Antibody Fv variants against Immunity protein 10

Target, Immunity protein 10 from Paracoccaceae: MADIEIRAQAFWTDTEDGTIAVGFASSEDPDDGYVLFEGTAGAPVKTVYVEVSDEIFGSDDAIEAVAFTDTGFTLTLTPRAASKFGMVREVEVHVAPDDAGGAAALVALKSLLG

Starting Fv, with heavy (H:) and light (L:) chains each numbered sequentially: VH: QITLKESGPTLVKPTQTLTLTCTVSGFMLPFFPIHWIRQPPGKALEWLGVIRKKGNAIYNAAFMSRLTITKDNSKNQVVLTMNNMDPVDTATYYCARVVKNPKAFLYWGQGTLVTVSS VL: DIQMTQSPSSLSASVGDRVTITCKASQDISDYLAWYQQKPGKAPKLLIYDASTRATGVPDRFSGSGYGTDFTFTISSLQPEDIATYFCQQSYSYPYTFGQGTKLEIK

Modelled complex:
Amino acid sequence: MADIEIRAQAFWTDTEDGTIAVGFASSEDPDDGYVLFEGTAGAPVKTVYVEVSDEIFGSDDAIEAVAFTDTGFTLTLTPRAASKFGMVREVEVHVAPDDAGGAAALVALKSLLG
Amino acid sequence: QITLKESGPTLVKPTQTLTLTCTVSGFMLPFFPIHWIRQPPGKALEWLGVIRKKGNAIYNAAFMSRLTITKDNSKNQVVLTMNNMDPVDTATYYCARVVKNPKAFLYWGQGTLVTVSS
Amino acid sequence: DIQMTQSPSSLSASVGDRVTITCKASQDISDYLAWYQQKPGKAPKLLIYDASTRATGVPDRFSGSGYGTDFTFTISSLQPEDIATYFCQQSYSYPYTFGQGTKLEIK
């Protein structure tokens, strides 16, 4: 069972000058939980910034693994990042299959992570 | 496309209150802190404060007695109010968004020059 | 507040020259240091963050180094379009603070 589960209903895919910011949130209220990723397409995954549910729980070089499914993904944080993020090791994100914004966000995340 | 744009008066008299609005587009305002930064002509930039995701603001102590930053997520707007303006407050005012919090300001508005004079 | 002191305040150099600007923090800021370019009438443009990481799209001739209190920004081969003011900024703690700037001119 993941340490955090996000049933995402709000999404963003911000791209400018090769910089990608992509996010998955339970609602338009950030207090309900979210995960965001920021990086440069084609750059090493260790350069990707990850933030989980609070702006103080953010770091680059935080991704141990991302396992994609048809309708979401599971983010596994490195042990160092997990400690910084309040002992959060796994974040599970669910995206409804008919949500166009969610589908676009998943594509953007795959592009970012290479 | 991510944009931030400052709007408001360009001339303010001493003792008056300045109100500036930062209108954002191309990103979801609730999920990104917005900062206010000013630059007096020919001088260094001065960080004024930030409105956090939760809607609370953190201010530079030098300005906090006269500075209020608020936001309205439904209007994509962040509002700066500064009381008791003085000629030394003449500056270009910017709103900006950090990348990879708190590393750096990647996205800036074009800025608006506010002149404080009699 | 953390003071950021830049040196020099102005600099004149020829096209092709190596240009070096320094920034000193009044206390240890680790690598929470960014460098910006600003042309007249324009908003700042981010060049370097984390002391040494180039922002996306920034030419390889721009580089940064340093850790703690002493930071260096370098243009390896000055180009005509590099005429601008350059300044550093710390993001270690609030209030974020900026260097006073270095005005770079071509002679």
């Amino acid at each position: 069972m993941a340490d955090i589960e996000i049933r995402a209903q709000a999404f963003w895919t911000d791209t400018e000058d090769g910089t990608i910011a992509v996010g998955f949130a339970s609602s338009e209220d950030p207090d309900d939980g979210y995960v965001l990723f920021e990086g440069t397409a084609g750059a090493p995954v260790k350069t990707v910034y990850v933030e989980v549910s609070d702006e103080i729980f953010g770091s680059d070089d935080a991704i141990e693994a991302v396992a994609f499914t048809d309708t979401g993904f599971t983010l596994t944080l490195t042990p160092r990042a997990a400690s910084k993020f309040g002992m959060v090791r796994e974040v599970e994100v669910h995206v409804a299959p008919d949500d166009a914004g969610g589908a676009a966000a998943l594509v953007a995340l795959k592009s970012l992570l290479g | 496309q991510i944009t931030l744009k400052e709007s408001g008066p360009t001339l303010v008299k001493p003792t008056q209150t300045l109100t500036l609005t930062c209108t954002v587009s191309g990103f979801m305002l609730p999920f990104f802190p917005i900062h206010w930064i000013r630059q007096p002509p020919g001088k260094a930039l001065e960080w004024l404060g930030v409105i956090r995701k939760k809607g609370n603001a953190i201010y530079n102590a030098a300005f906090m007695s006269r500075l209020t930053i608020t936001k309205d997520n439904s209007k994509n707007q962040v509002v700066l109010t500064m009381n008791n303006m003085d000629p030394v407050d003449t500056a270009t005012y910017y709103c900006a968004r950090v990348v990879k919090n708190p590393k750096a300001f990647l996205y800036w508005g074009q800025g608006t020059l506010v002149t404080v004079s009699s | 507040d953390i003071q950021m002191t830049q040196s020099p305040s102005s600099l004149s150099a020829s096209v092709g020259d190596r240009v070096t600007i320094t920034c000193k923090a009044s206390q240890d800021i680790s690598d929470y240091l960014a460098w910006y370019q600003q042309k007249p009438g324009k908003a700042p443009k981010l060049l370097i963050y984390d002391a040494s990481t180039r922002a996306t799209g920034v030419p390889d001739r721009f580089s940064g180094s340093g850790y703690g209190t002493d930071f260096t920004f370098t243009i390896s081969s000055l180009q005509p379009e590099d005429i601008a003011t350059y300044f550093c900024q710390q993001s270690y703690s609030y209030p974020y603070t900026f260097g006073q700037g270095t005005k770079l001119e071509i002679k």

Nothing here is measured by experiment; all structures and binding effects are computational predictions.

1. Predicted binding affinity following H:F32→Y turns out lower than for the starting design. H:F32, in CDR-H1, rests against target W12. Tyrosine keeps the ring and adds a hydroxyl, which may lack room or a hydrogen-bond partner there, although the mutant cannot be placed reliably enough to tell. The starting design remains the current lead.

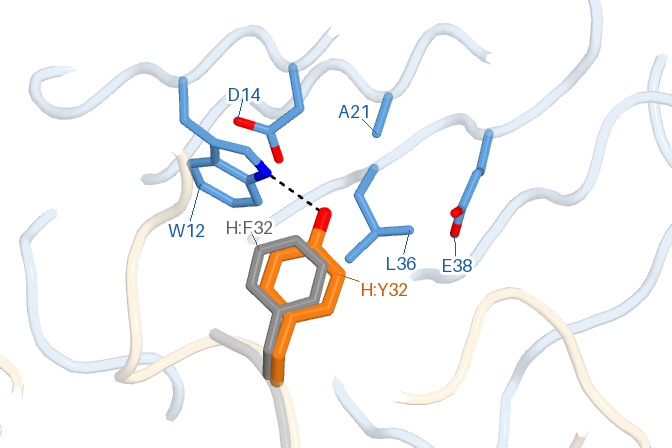
H:F32→Y, with the old side chain in gray, the new one in orange, and target W12, D14, A21, L36 and E38 in blue. The close-ups each come from a single predicted structure, whose polar contacts are dashed; the text goes by what most predictions agree on, which may be fewer bonds.

2. With H:N101→H in place, the binder is predicted to underperform the current lead. H:N101, in CDR-H3, makes a backbone hydrogen bond to target Y49 and also bonds to the backbone of target E55. The mutant's binding geometry is uncertain. A bulkier imidazole plausibly cannot reproduce the fit of the small amide, and asparagine stays.

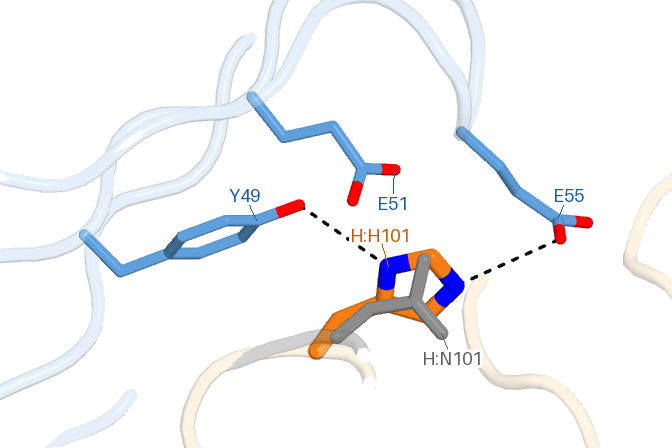
H:N101→H with target Y49, E51 and E55.

3. With H:K53→A, modelled binding comes out weaker than for the current lead. This CDR-H2 lysine forms a salt bridge with target E51, hydrogen-bonds to target Y34, and lies against target Y34 and E55. A methyl group can supply neither polar interaction, which probably matters in this background, though the mutant has no dependable pose to inspect. The lead is unchanged.

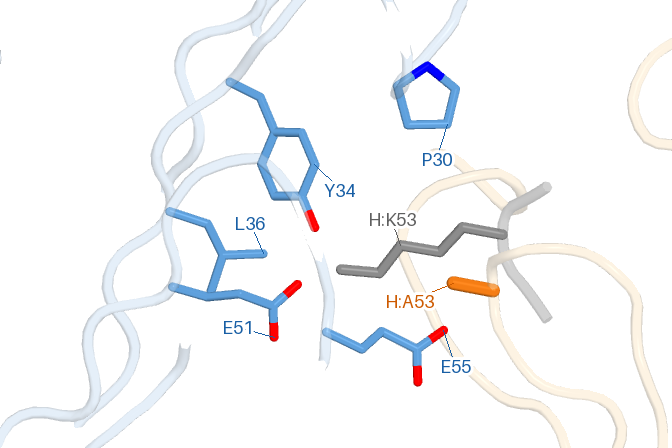
H:K53→A with target P30, Y34, L36, E51 and E55.

4. The short version for H:P30→M/H:K53→A/H:K100→Q: likely much worse binding. In the current lead, H:P30 of CDR-H1 touches target P30, and H:K53 pairs with target E51. H:K100 of CDR-H3 lies against target E38 and Y49, with hydrogen bonds involving backbone atoms to target E38 and T47. Removing two positive charges opposite an acidic surface may be costly, but the mutant's placement is unresolved and no single mutation can be assigned the whole drop. The set is discarded.

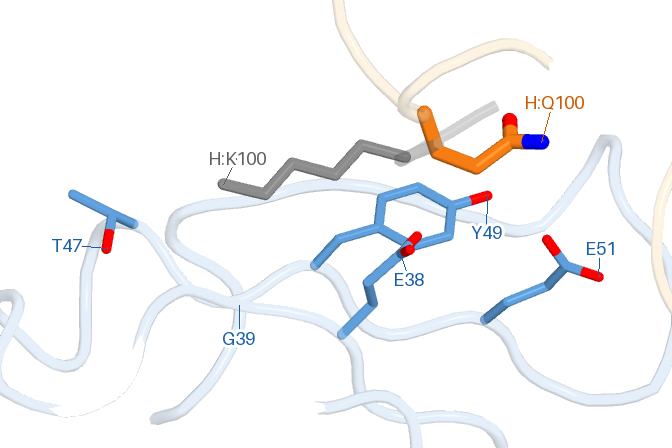
H:K100→Q with target E38, G39, T47, Y49 and E51.

5. When H:R52→N/H:P102→L/H:K103→R is introduced, the complex with the target is predicted to be tighter. In CDR-H2, H:N52 gives up the arginine's salt bridge to target E55 and only grazes that residue. In CDR-H3, H:L102 brushes target T19 and T40, where proline had no lasting contact, and H:R103 preserves the salt bridge to target D60. Nearby, H:K100 gains a salt bridge to target E51, and H:N101 settles against target E38 and G39. This suggests a better-seated CDR-H3, but the individual contributions cannot be separated. The triple mutant becomes the current lead.

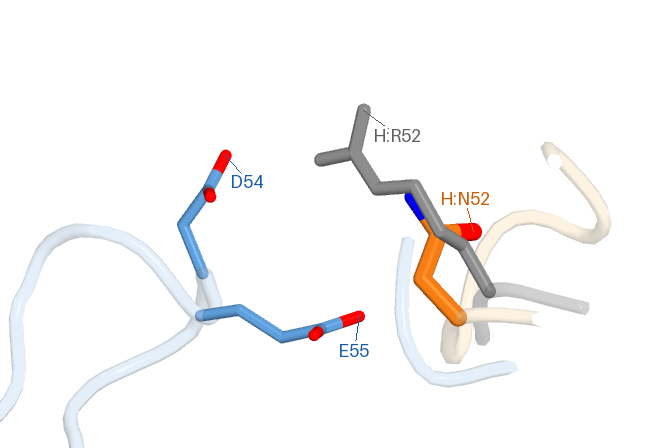
H:R52→N with target D54 and E55.

6. Computed affinity following H:N52→G turns out far lower. H:N52 has only a marginal contact with target E55, too little to explain so large a loss, and the mutant yields no trustworthy pose. Glycine may make CDR-H2 too flexible to present its other side chains well. Asparagine is retained.

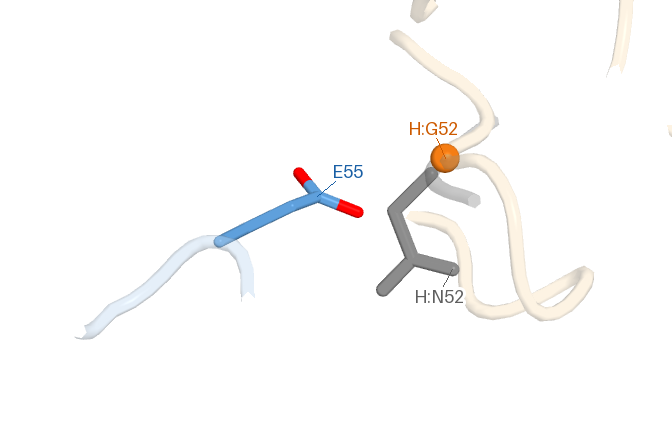
H:N52→G laid onto the earlier design's pose, with target E55.

7. With H:Y107→H in place, the binder is expected to roughly match the current lead. At this position at the end of CDR-H3, both tyrosine and histidine lie against target E16, so either flat ring appears able to supply the contact. The lead keeps tyrosine.

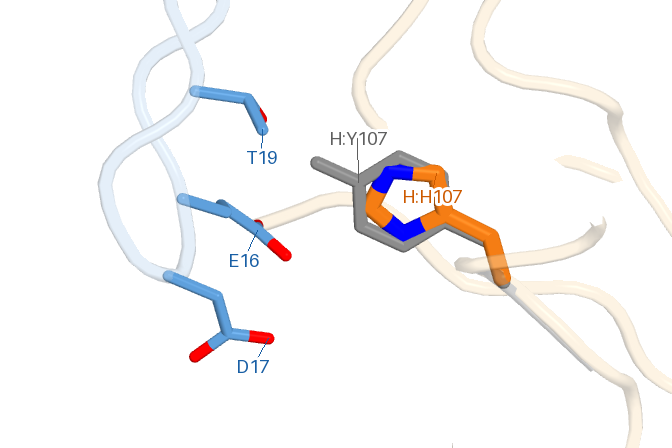
H:Y107→H with target E16, D17 and T19.

8. With H:K53→A, predicted binding comes out stronger than for the current lead. The lysine's bonds to target Y34, E51 and E55 disappear, and alanine just reaches target P30, while neighbouring H:K54 gains a salt bridge to target D31. The same mutation is unfavourable in mutant 3, so the background matters. One possible reason is that H:K100 now pairs with target E51, making H:K53 dispensable and freeing CDR-H2 to adjust. This mutant becomes the current lead.

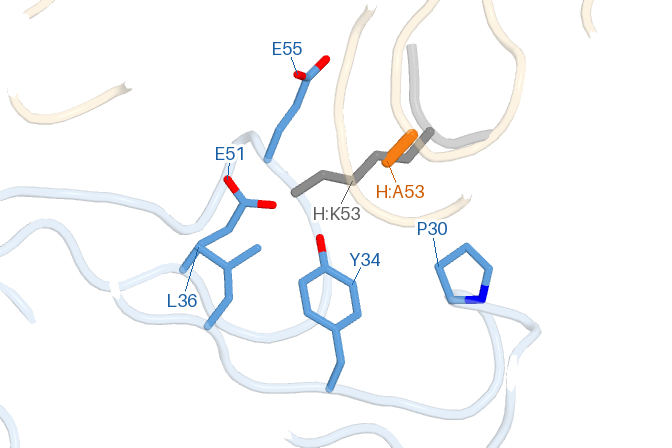
H:K53→A with target P30, Y34, L36, E51 and E55.

9. The short version for H:L106→S: likely worse binding. H:L106, in CDR-H3, makes glancing contact with target T19, whereas serine holds no persistent contact. Little is lost directly, so the leucine's hydrophobic bulk may also support the base of the loop. The mutation is not kept.

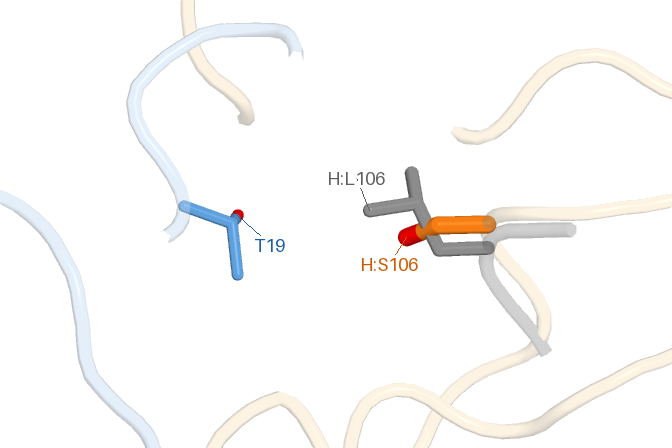
H:L106→S with target T19.

10. When H:P30→I/H:R97→Y/H:Y107→F is introduced, the modelled complex is far weaker. In the current lead, H:P30 skims target E28 and P30, and H:Y107 skims target E16, D17 and T19, while H:R97 of CDR-H3 forms a salt bridge with target E38. Losing that charge pair is a plausible cause, but the mutations arrive together and the resulting pose is unreliable. None is carried forward.

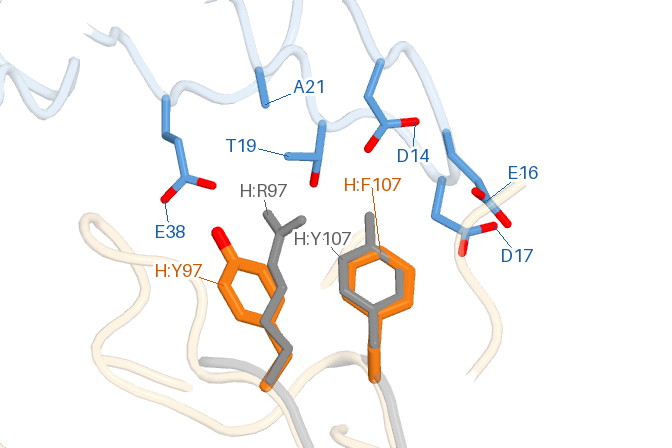
H:R97→Y/H:Y107→F laid onto the earlier design's pose, with target D14, E16, D17, T19, A21 and E38.

11. Predicted affinity following L:A55→H turns out higher. The CDR-L2 alanine has no consistent contact with the target, while histidine extends far enough to touch target D17 and T19 lightly. A larger, polar side chain seems to suit this polar patch, although such faint contacts explain the gain only in part. L:H55 joins the current lead.

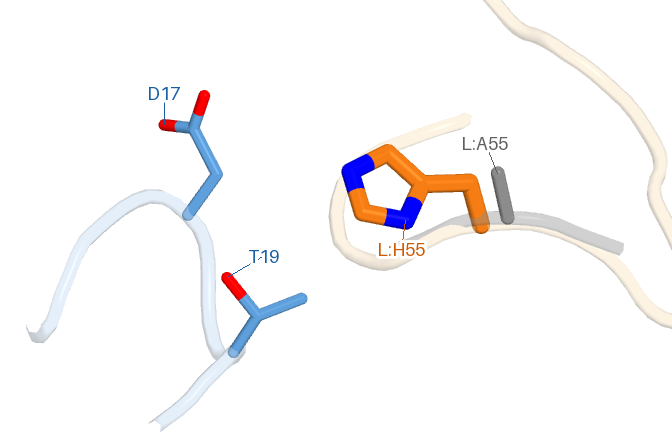
L:A55→H with target D17 and T19.

12. With H:N52→G in place, the binder is computed to underperform the current lead. H:N52 now sits against target E55, and glycine retains only a trace of that contact. H:K54 picks up a hydrogen bond to the backbone of target S53, apparently without making up the difference. The penalty is smaller than in mutant 6, but both results fit a need for a side chain that steadies the loop. Asparagine stays.

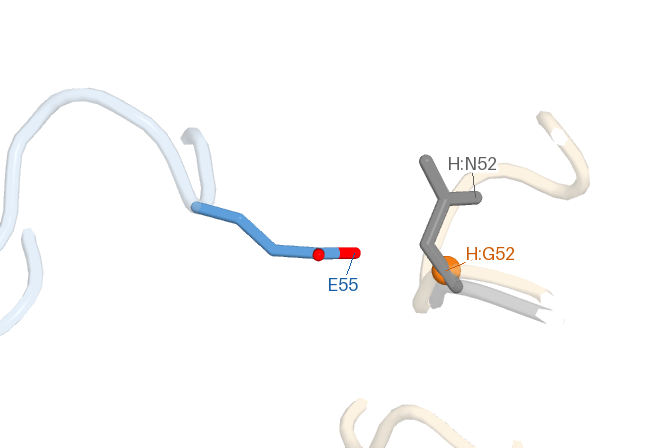
H:N52→G with target E55.

13. With H:R97→A, modelled binding comes out far weaker than for the current lead. Here H:R97 forms salt bridges with target D14 and E38. Alanine removes both the charge and the reach, and no well-defined complex emerges. This single mutation suggests that a long, positive side chain is important beside these carboxylates. Arginine is retained.

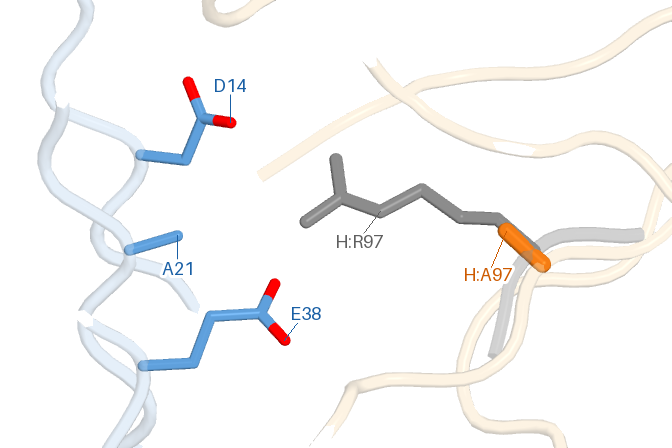
H:R97→A laid onto the earlier design's pose, with target D14, A21 and E38.

14. The short version for H:F31→W: much worse predicted binding. H:F31, in CDR-H1, nestles among target W12, A25, E28, P30 and Y34. Tryptophan keeps these neighbours except target P30. Contacts also vanish between H:M28 and target E28, H:K100 and target E38, and L:T56 and target G18, although H:V99 now meets target E38. The spread of changes suggests that the larger indole overfills the site and shifts the whole Fv. Phenylalanine stays.

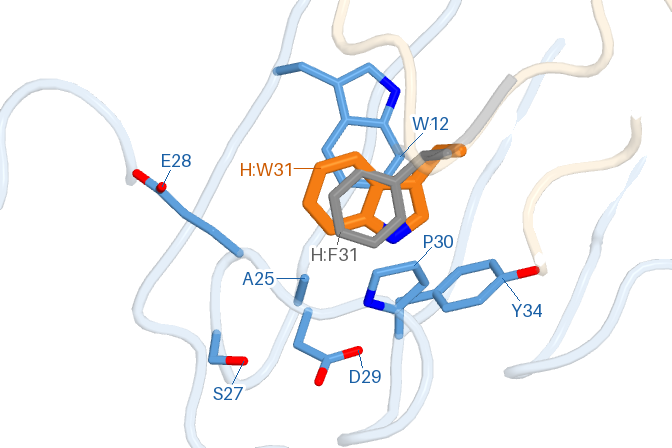
H:F31→W with target W12, A25, S27, E28, D29, P30 and Y34.

15. When H:F32→Y/H:N52→G/H:R103→K is introduced, the complex is expected to be far weaker. In the current lead, H:F32 contacts target W12, H:N52 contacts target E55, and H:R103 pairs with target D60. The mutant's contacts cannot be assigned with confidence. The first two mutations are each unfavourable alone and may compound here; lysine keeps the positive charge, and its own effect is not isolated. The lead is unchanged.

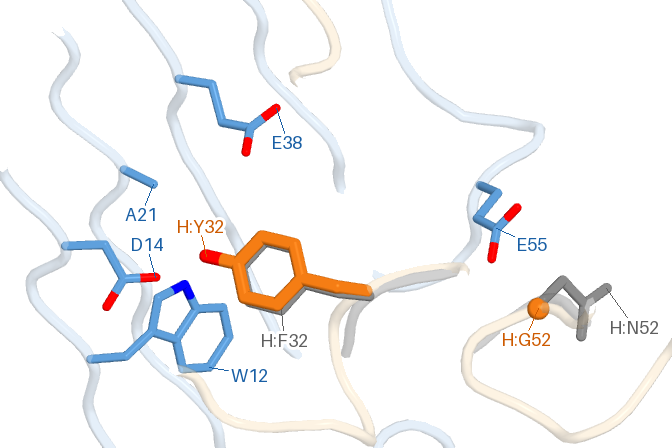
H:F32→Y/H:N52→G laid onto the earlier design's pose, with target W12, D14, A21, E38 and E55.

16. Computed affinity following H:L29→F turns out higher. Neither residue at this CDR-H1 position keeps up a contact with the target, so the effect appears indirect. H:F31 gains contact with target D29, and H:K54 gains a hydrogen bond to the backbone of target S53. The larger ring may fill space within the antibody and adjust how CDR-H1 and CDR-H2 are presented. This mutant becomes the current lead.

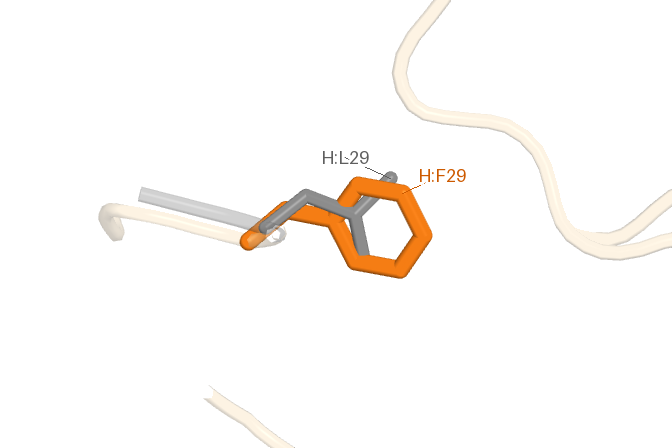
H:L29→F, with no target residue close enough to be drawn.

17. With H:R97→Y in place, the binder is predicted to underperform the current lead by a wide margin. The salt bridge to target E38 becomes a hydrogen bond from a neutral side chain. Framework residue H:I2 also loses its packing and backbone hydrogen bond with target E16, and H:Y107 loses its hydrogen bond to target T19. Together with mutant 13, this suggests that bulk and hydrogen bonding do not substitute for arginine's charge and shape. H:R97 is kept.

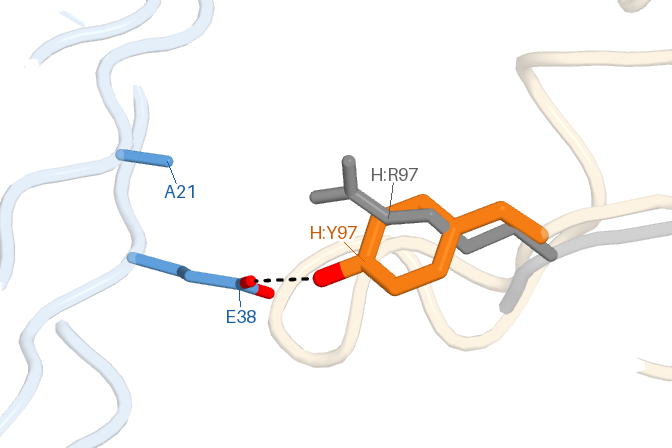
H:R97→Y with target A21 and E38.

18. With H:F27→E, predicted binding comes out far weaker than for the current lead. H:F27, in CDR-H1, grazes target D14, while glutamate grazes target F11. Packing is lost between H:I2 and target E16, H:F31 and target D29, and H:K100 and target E38. H:R97 regains a salt bridge to target D14 and H:V99 meets target E38, evidently too little to compensate. Glutamate may both remove hydrophobic support from the loop and repel the acidic target. The mutation is dropped.

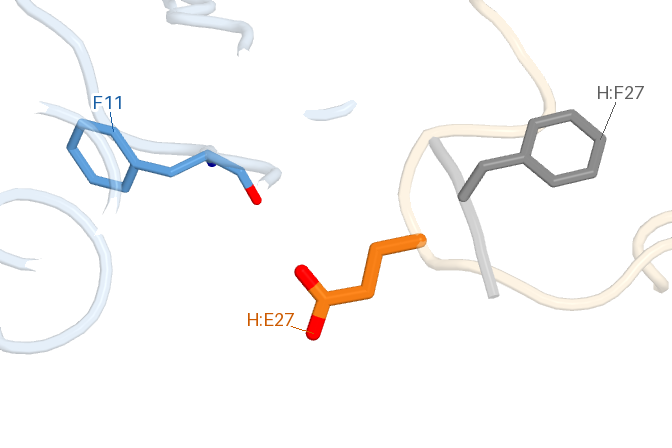
H:F27→E, with the old binder laid onto the new pose and target F11 drawn.

The best design overall is mutant 16, which is predicted to bind far better than the start and has a confidently modelled interface. It carries H:L29→F/H:R52→N/H:K53→A/H:P102→L/H:K103→R/L:A55→H.

Final sequence: VH: QITLKESGPTLVKPTQTLTLTCTVSGFMFPFFPIHWIRQPPGKALEWLGVINAKGNAIYNAAFMSRLTITKDNSKNQVVLTMNNMDPVDTATYYCARVVKNLRAFLYWGQGTLVTVSS VL: DIQMTQSPSSLSASVGDRVTITCKASQDISDYLAWYQQKPGKAPKLLIYDASTRHTGVPDRFSGSGYGTDFTFTISSLQPEDIATYFCQQSYSYPYTFGQGTKLEIK

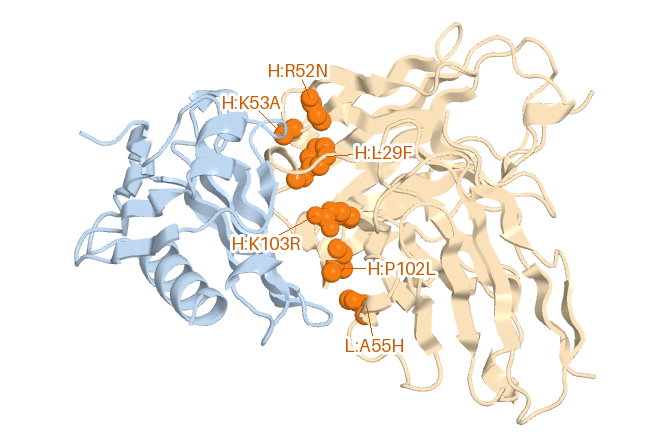
The whole final complex, with the target in pale blue, the binder in pale orange, and side chains that differ from the start as orange spheres.

Against this acidic target, the predictions favor positive side chains placed opposite particular carboxylates: H:R97 at target E38, H:K100 at target E51, H:R103 at target D60, and H:K54 at target D31 and D54. The evidence is most direct for H:R97. Placement seems to count for more than total charge, since the best design has neutral H:N52 against target E55 and small H:A53 against target P30. That alanine is favored only after the mutations of mutant 5 are present.

The predictions also favor a closely fitted hydrophobic patch, with H:M28, H:F31 and H:F32 around target W12, and a compact amide at H:N101 beside target E38, G39 and T40. Hydrophobic H:F27, H:F29 and H:L106 are preferred despite little or no target contact, probably as loop supports. Along target E16 to T19, H:Q1, H:I2, H:Y107 and L:T56 complete the interface; histidine is tolerated in place of H:Y107 and preferred to L:A55.

The changes the predictions advise against are removing the charge of H:R97, enlarging H:F31, H:F32 or H:N101, replacing H:N52 with glycine, and exchanging H:F27 for an acidic residue or H:L106 for a small polar one.